Side-chain preferences of an antibody Fv against a bacterial YheU family protein

On its target, a bacterial YheU family protein, the starting Fv covered an N-terminal strand, the helical stretch after it and an adjoining hydrophobic patch. All structures and outcomes described here were computed, and none was checked by experiment.

Target sequence: MMDIPYTEISEEALKAIIQEYITREGTEYGIKEYSFEQKIEQIKQQLLKGDIKINFDDETQTCNLVPNR

Starting Fv: VH: QVQLQQSGPRLVRPSQTLSLTCAISGDSVSRGRVSWSWIRQSPSRGLEWLGRTFYLTTWINDYAVSVKSRITVNPDTSRNQFTLQLNSVTPEDTALYYCARRPINSNAPLFGAFDYWGQGTLVTVSS VL: QSALTQPASVSGSPGQSITISCTGTSSDVGRYNYFNWYQQHPDKAPKVLLYEVSKRPSGVSSRFSGSKSGNTASLTISGLQAEDQADYHCSSYAKDAQIVFGGGTKLTVL

Predicted structure:
């Protein structure tokens, strides 16, 4: 298990990682249009608060947003 | 034991591209626990971080604001190395160039520090 | 206008203690425990002395200690020895994946 502090990642790269996660793990039936930037901002705030963390899974080669502790 | 071995030309003419290579042994350029950086040192500016590459699901590059318009750092997984390209050089780019490794997972020993460095390459930019 | 300010030089006699400061010039520098210290002898690459403000890698003498107050990190060398004569660099993480170094401090052992 490999935890990556969000502060190690630029805003641009973090946005790309969050976008990939939302696309892969988000609801297939939700509204996906104009709230995308709002979803990214909400996830950034959760990272800042420490509610979630970035975890890289070596077996799947994916970044995941997981509950903290 | 990790070793970083640098190679590349030591003299570059103004306006050309400075290119350096850092070959890695004892580790993998694609290992997701570490990042791979170029750092230079000059009497007038001291140590100056230039940029990095590392793998997290995709290859990520980050560059220092001062050189962002001119720099590229590329991994080469088949040769287990990474390169620096700095375009449009001027004599102000004359410096001792280092490659270095930096752990990025929060549980690592030496997290956040440049724990292994190459031997250094003095690059002179002159006509 | 470095993001991290260090004194250009410090000096001390064998056996004394000296302290080198490293101060961030904006609120984005030094906000986290990301200050690192490197020792550099002539013609050598820098070597990690301290990471995360005060942590010592294996093999680094306990004569080297670190602390932080606000935006200022400090490296203290106690029991100064001739081989401590070197350049000392601090570094930190600024926002948006910018890694910054101080200007360096030349330590002379008299």
């Amino acid at each position: 298990m490999m935890d990556i502090p969000y502060t190690e990642i630029s805003e641009e790269a973090l946005k790309a990682i969050i976008q990939e996660y939302i696309t892969r793990e988000g609801t297939e039936y939700g509204i996906k249009e104009y709230s995308f930037e709002q979803k990214i901002e909400q996830i950034k705030q959760q990272l800042l608060k420490g509610d979630i963390k970035i975890n890289f899974d070596d077996e799947t080669q994916t970044c995941n947003l997981v509950p903290n502790r | 034991q990790v070793q970083l071995q640098q190679s590349g030309p030591r003299l570059v003419r103004p306006s050309q591209t400075l290119s350096l290579t850092c070959a890695i042994s004892g580790d993998s350029v694609s290992r997701g626990r570490v990042s791979w950086s170029w750092i230079r040192q000059s009497p007038s500016r001291g140590l100056e971080w230039l940029g990095r590459t590392f793998y997290l699901t995709t290859w990520i590059n980050d560059y220092a604001v001062s050189v962002k318009s001119r720099i590229t750092v590329n991994p080469d997984t088949s040769r287990n190395q990474f390169t620096l390209q700095l375009n449009s050089v001027t004599p102000e780019d004359t410096a001792l160039y280092y490659c270095a490794r930096r752990p990025i997972n929060s549980n690592a020993p030496l997290f956040g520090a440049f724990d292994y460095w190459g031997q250094g390459t003095l690059v002179t930019v002159s006509s | 206008q470095s993001a991290l300010t260090q004194p250009a030089s410090v000096s001390g006699s064998p056996g004394q203690s000296i302290t080198i400061s490293c101060t961030g010039t904006s609120s984005d520098v030094g906000r986290y425990n990301y200050f690192n210290w490197y020792q550099q002898h002539p013609d050598k690459a820098p070597k990690v002395l301290l990471y995360e403000v005060s942590k010592r890698p294996s093999g680094v003498s306990s004569r080297f200690s670190g602390s932080k107050s606000g935006n200022t990190a400090s490296l203290t060398i106690s029991g100064l020895q001739a081989e401590d004569q070197a350049d000392y660099h601090c570094s930190s993480y600024a926002k948006d994946a910018q890694i910054v170094f101080g200007g360096g401090t030349k330590l002379t052992v008299l």

Numbering is sequential along each chain. Binder residues are marked HC (heavy chain) or LC (light chain), and unmarked residues belong to the target. At the outset, HC Arg52 and HC Arg102 formed salt bridges with Glu8, HC Leu56 lay in the hydrophobic patch, and the light chain met Thr7 and Ser10.

The first trial was HC R52N+I104W. Besides its salt bridge, HC Arg52 had hydrogen-bonded to the Glu8 backbone, while HC Ile104 had rested against Ile4 and Glu8. Placed in the starting sequence, the pair shifted predicted binding very unfavorably. The variant could not be positioned reliably, so lost hydrogen bonding and crowding by tryptophan were only possible explanations.

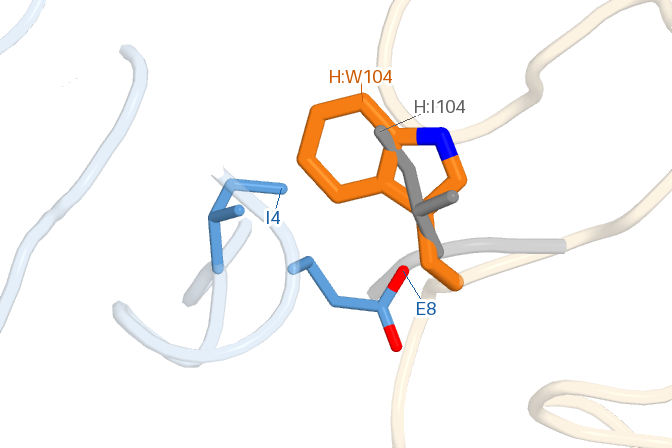
HC I104W near Ile4 and Glu8, overlaid on the starting pose, with the old side chain gray, the new one orange and target residues blue. Dashes in these pictures mark polar contacts in a single prediction; the text goes by what most predictions agree on, which may be fewer bonds.

The second trial, LC Y93L, replaced a CDR-L3 tyrosine that had touched Thr7 and Glu8 and hydrogen-bonded to the Thr7 backbone. With the start as the baseline, the swap greatly raised predicted affinity, and this variant became the parent sequence. Leucine kept the packing without the hydrogen bond. LC Tyr32 gained a hydrogen bond to Tyr6 and HC Asn107 reached Met1, although HC Arg52 lost its salt bridge. The smaller side chain may have let the surrounding loops settle more comfortably.

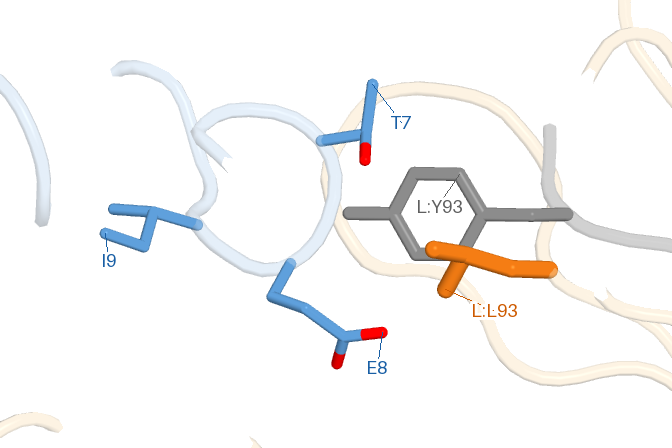
LC Y93L beside Thr7, Glu8 and Ile9.

In the third trial, HC S30R+R52F+T58S, the arginine being replaced had bonded to the Glu8 backbone, whereas HC Ser30 and HC Thr58 had only grazed Gln61 and Ala16, respectively. The Fv carrying these swaps was predicted to underperform the parent sequence badly. No dependable pose emerged. Both variants lacking HC Arg52 had fared this way, hinting at an anchoring role, though neither isolated it.

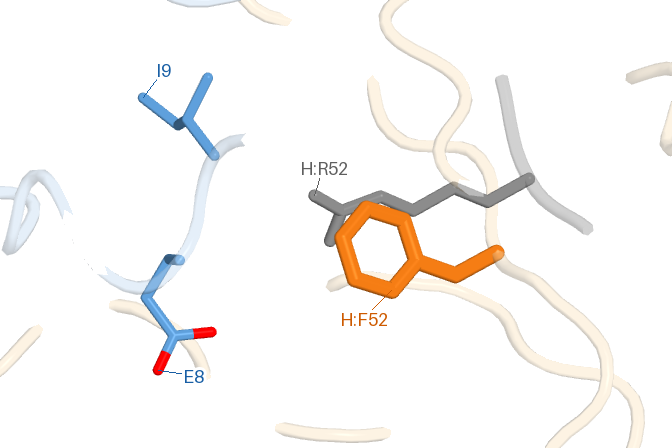
HC R52F with Glu8 and Ile9.

The fourth trial was HC T57S+I104R. HC Thr57 had hydrogen-bonded to Glu20 and lain against Thr62 and Cys63, and HC Ile104 had contacted Ile4. In the parent sequence, the swaps moved modelled binding sharply downward. Serine stayed against Glu20 and Thr62 and bonded to the Cys63 backbone, but arginine merely skimmed the N-terminal segment. A charged group was probably a poor partner for the nonpolar Ile4.

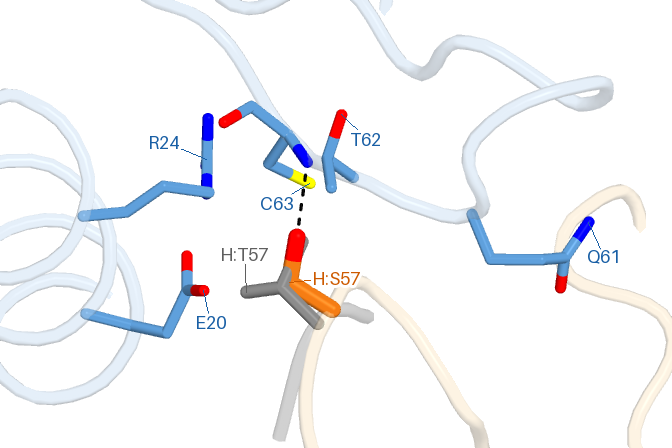
HC T57S among Glu20, Thr62 and Cys63.

The fifth trial combined HC G32Y+R33P+S106P. In CDR-H1, HC Gly32 had scarcely reached the target, while HC Arg33 had touched Met2 and paired with Asp58. HC Ser106, in CDR-H3, had bonded to the Asp3 backbone. Relative to the parent sequence, predicted affinity fell. Tyrosine met Met2, Ile4 and Phe56, but the Asp58 and Asp3 links disappeared. Proline has neither an amide hydrogen nor a hydroxyl, which plausibly cost the pairing with the target strand.

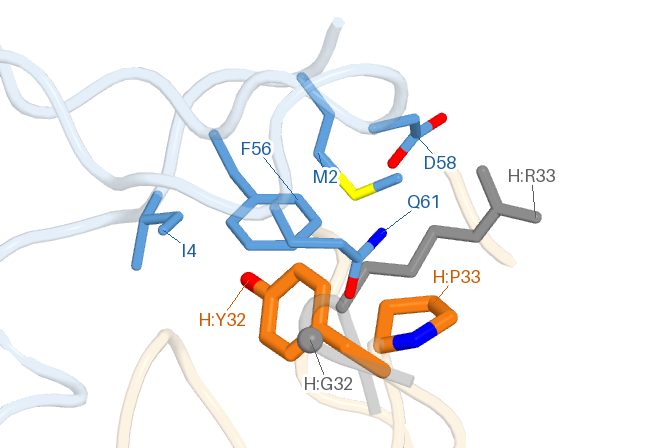
HC G32Y+R33P near Met2, Ile4, Phe56 and Asp58.

The sixth trial, HC G32Y+I60W with LC L93Q, altered the same glycine, an isoleucine lying on Ala13 and Ile17, and the leucine against Thr7 and Glu8. This Fv roughly matched the parent sequence in computed binding and was not kept. Tyrosine hydrogen-bonded to Asp58, tryptophan covered Ala13 and Ala16, and glutamine bonded to Glu8 and the Thr7 backbone. Contacts lost elsewhere, at Ile4, Ser10 and Ile17, may have offset these gains.

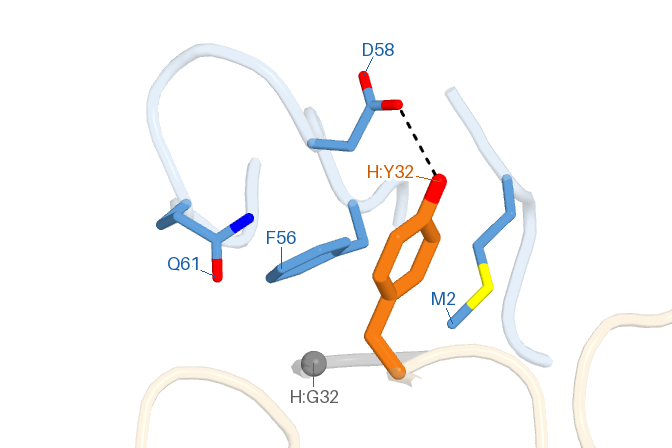
HC G32Y with Met2, Phe56, Asp58 and Gln61.

The seventh trial, HC R33G+T57G, removed the arginine paired with Asp58 and the threonine bonded to Glu20. Introduced into the parent sequence, the swaps shifted predicted binding favorably, and both were carried forward. The glycines made little contact themselves, but HC Arg52 regained its salt bridge, HC Tyr55 settled against Phe56 and HC Ile104 reached Glu8. Extra room or flexibility perhaps helped these other residues to seat.

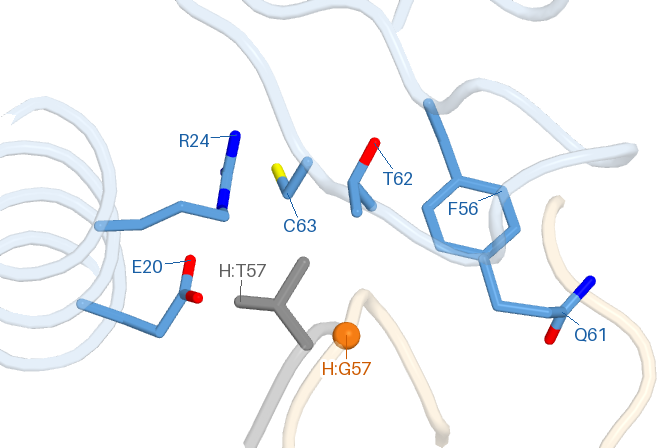
HC T57G near Glu20, Phe56, Gln61, Thr62 and Cys63.

The eighth trial was HC G57A+R102E+F111L. HC Gly57 had brushed Phe56 and Gln61, HC Arg102 had formed a salt bridge with Glu8, and HC Phe111 had covered Pro5 and Glu8. Against the new parent sequence, expected affinity dropped steeply. Alanine touched Thr62, leucine retained only Pro5, and the new glutamate sat close to Glu8. Repulsion in place of a salt bridge seemed the likeliest cause, although it was not tested alone.

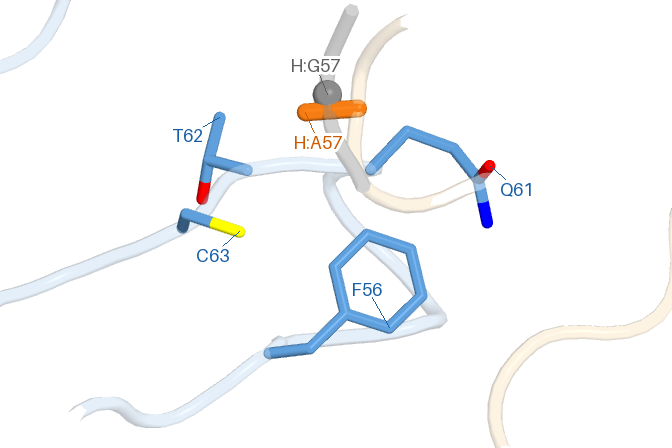
HC G57A beside Phe56, Gln61, Thr62 and Cys63.

In the ninth trial, HC F54L+N105D, the phenylalanine had contacted Ile9, and the asparagine had touched Met2 and bonded to the Asp3 backbone. The resulting Fv was predicted to bind about as well as the parent sequence, which was retained. Leucine lost Ile9, aspartate preserved both of the asparagine's interactions, and HC Leu56 reached Ile17. The Ile9 contact appeared dispensable or readily compensated.

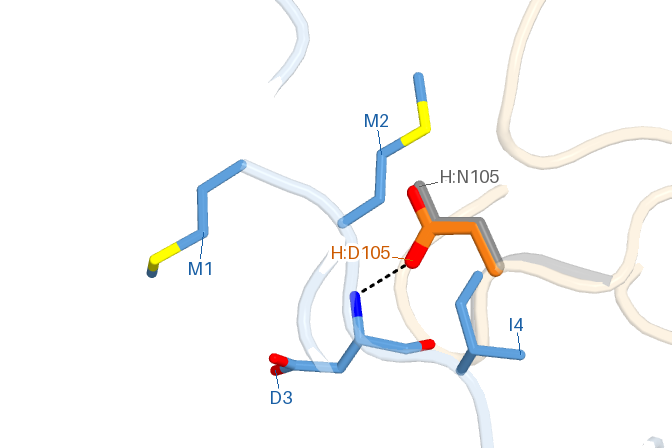
HC N105D alongside Met1, Met2, Asp3 and Ile4.

The tenth trial was HC L56I+I104V. Both original residues had leaned on Ile4, the leucine also on Phe56 and the isoleucine also on Glu8. In the parent sequence, these swaps left modelled binding about where it was and were not adopted. HC Ile56 added Cys63, while HC Val104 gave up Ile4. Similar aliphatic side chains seemed tolerable here, unless opposing effects had cancelled.

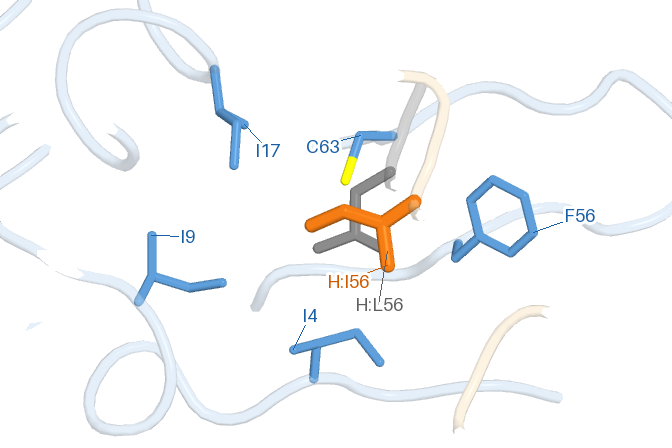
HC L56I among Ile4, Ile9, Ile17, Phe56 and Cys63.

The eleventh trial combined HC T58L+N105D+N107S. HC Thr58 had lacked any lasting contact, whereas both asparagines had hydrogen-bonded to Asp3. With the parent sequence as the baseline, the combination raised predicted affinity and became the new parent. Leucine now rested on Ala16, aspartate kept only Met2, and serine had no regular partner. New nonpolar contact with the helix may have outweighed the lost hydrogen bonds, but the individual contributions were unresolved.

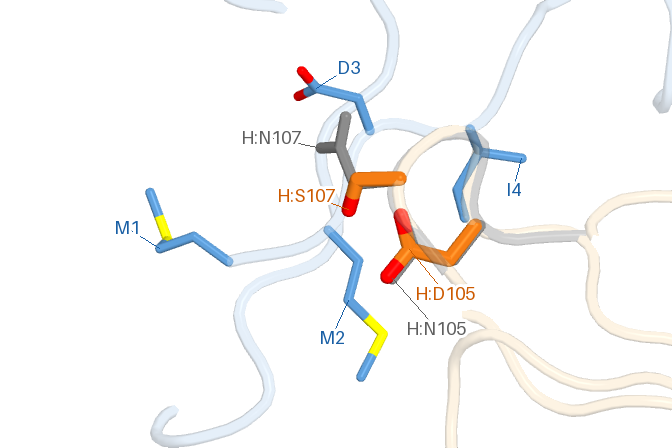
HC N105D+N107S beside Met1, Met2, Asp3 and Ile4.

The twelfth trial made HC F54L alone, again replacing the ring against Ile9. The Fv carrying it was about level with the parent sequence in computed binding, and the swap was set aside. Leucine made no persistent contact, while HC Leu58 extended to Glu20. This supported the inference that the aromatic ring was not essential.

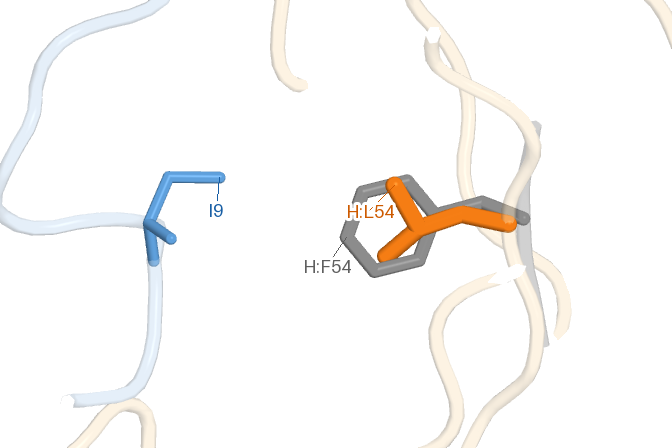
HC F54L with Ile9.

The thirteenth trial was HC S30D+G32V+Y55P. HC Ser30 and HC Gly32 had made only glancing contacts, and HC Tyr55 had lain across Phe56 and Gln61. Placed in the parent sequence, the swaps shifted predicted binding unfavorably. Valine engaged Met2 and Phe56, but neither aspartate nor proline held a contact. Losing the tyrosine, or constraining CDR-H2 with proline, probably cost more than valine supplied.

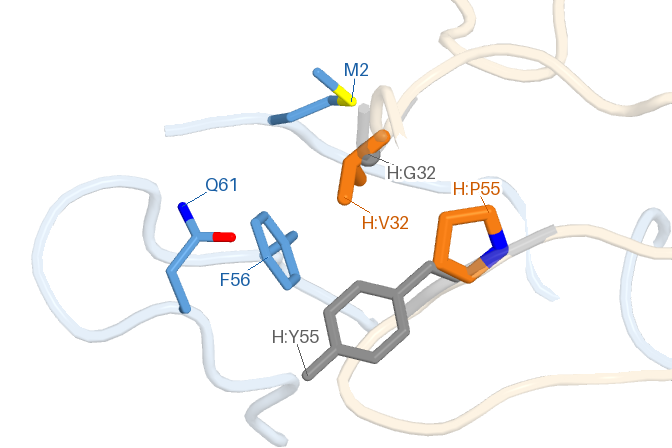
HC G32V+Y55P near Met2, Phe56 and Gln61.

The fourteenth trial, HC G33W+F111W, changed a glycine at the edge of Met2 and Ile4 and the phenylalanine over Pro5 and Glu8. Compared with the parent sequence, it lowered expected affinity. HC Trp33 met Met2, and HC Trp111 kept Pro5 but exchanged packing against Glu8 for a hydrogen bond. LC Leu93 also lost Thr7, suggesting that the added bulk disturbed the neighboring fit.

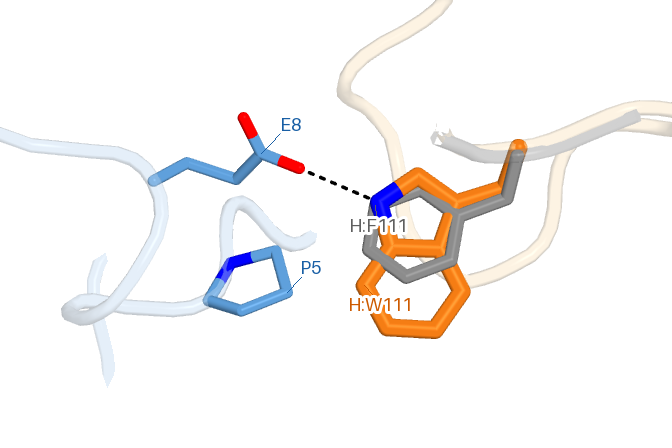
HC F111W beside Pro5 and Glu8.

The fifteenth trial was HC L56G+G57L+D105I. HC Leu56 had sat against Ile4 and Phe56, HC Gly57 had hardly engaged the target, and HC Asp105 had touched Met2. This Fv fell far short of the parent sequence in predicted binding. HC Gly56 only grazed Phe56, although HC Leu57 reached Glu20, Tyr21 and Cys63, and HC Ile105 met Met2 and Ile4. These additions apparently could not make up for vacating the hydrophobic patch, and bulk at HC position 57 may itself have hurt.

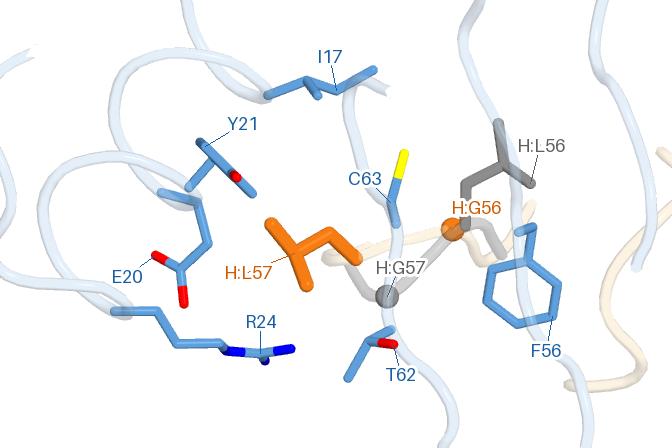
HC L56G+G57L among Glu20, Tyr21, Phe56 and Cys63.

The best design overall came from the eleventh trial. It carried LC Y93L and HC R33G+T57G+T58L+N105D+N107S, had a confidently modelled interface, and was predicted to bind far better than the start.

Final Fv: VH: QVQLQQSGPRLVRPSQTLSLTCAISGDSVSRGGVSWSWIRQSPSRGLEWLGRTFYLGLWINDYAVSVKSRITVNPDTSRNQFTLQLNSVTPEDTALYYCARRPIDSSAPLFGAFDYWGQGTLVTVSS VL: QSALTQPASVSGSPGQSITISCTGTSSDVGRYNYFNWYQQHPDKAPKVLLYEVSKRPSGVSSRFSGSKSGNTASLTISGLQAEDQADYHCSSLAKDAQIVFGGGTKLTVL

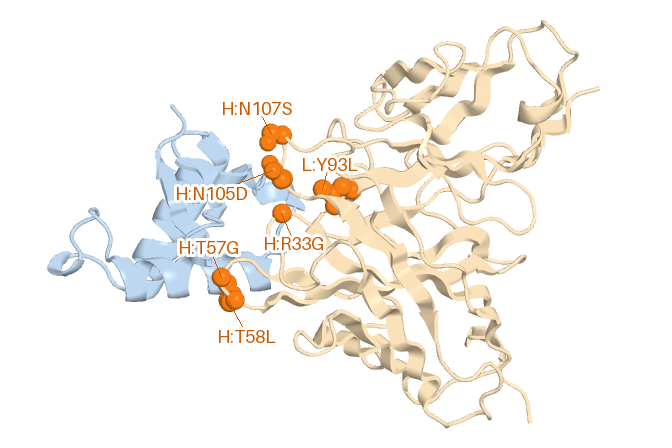
The whole final complex, with the target pale blue, the binder pale orange and side chains differing from the start as orange spheres.

Taken together, the predictions favored a binder that surrounded Glu8 with the positive charges of HC Arg52 and HC Arg102 and the nonpolar surfaces of HC Ile104, HC Phe111 and LC Leu93. Leucine in place of tyrosine at LC position 93 was the only gain traced to a single swap, so the other preferences were less certain. They included an aliphatic residue at HC position 56 for Ile4 and Phe56, tyrosine at HC position 55, leucine at HC position 58 for Ala16, and glycines at HC positions 33 and 57. HC Ser106 supplied backbone pairing with Asp3, while HC position 54 tolerated leucine.

The models disfavored variants that replaced HC Arg52, put an acid beside Glu8, or stripped the side chain from HC position 56. The same held for those with arginine or tryptophan at HC position 104, tryptophans at HC positions 33 and 111, or prolines in the contacting loops. Preserving close packing around Glu8 and the hydrophobic patch appeared to matter more than keeping every peripheral hydrogen bond or salt bridge.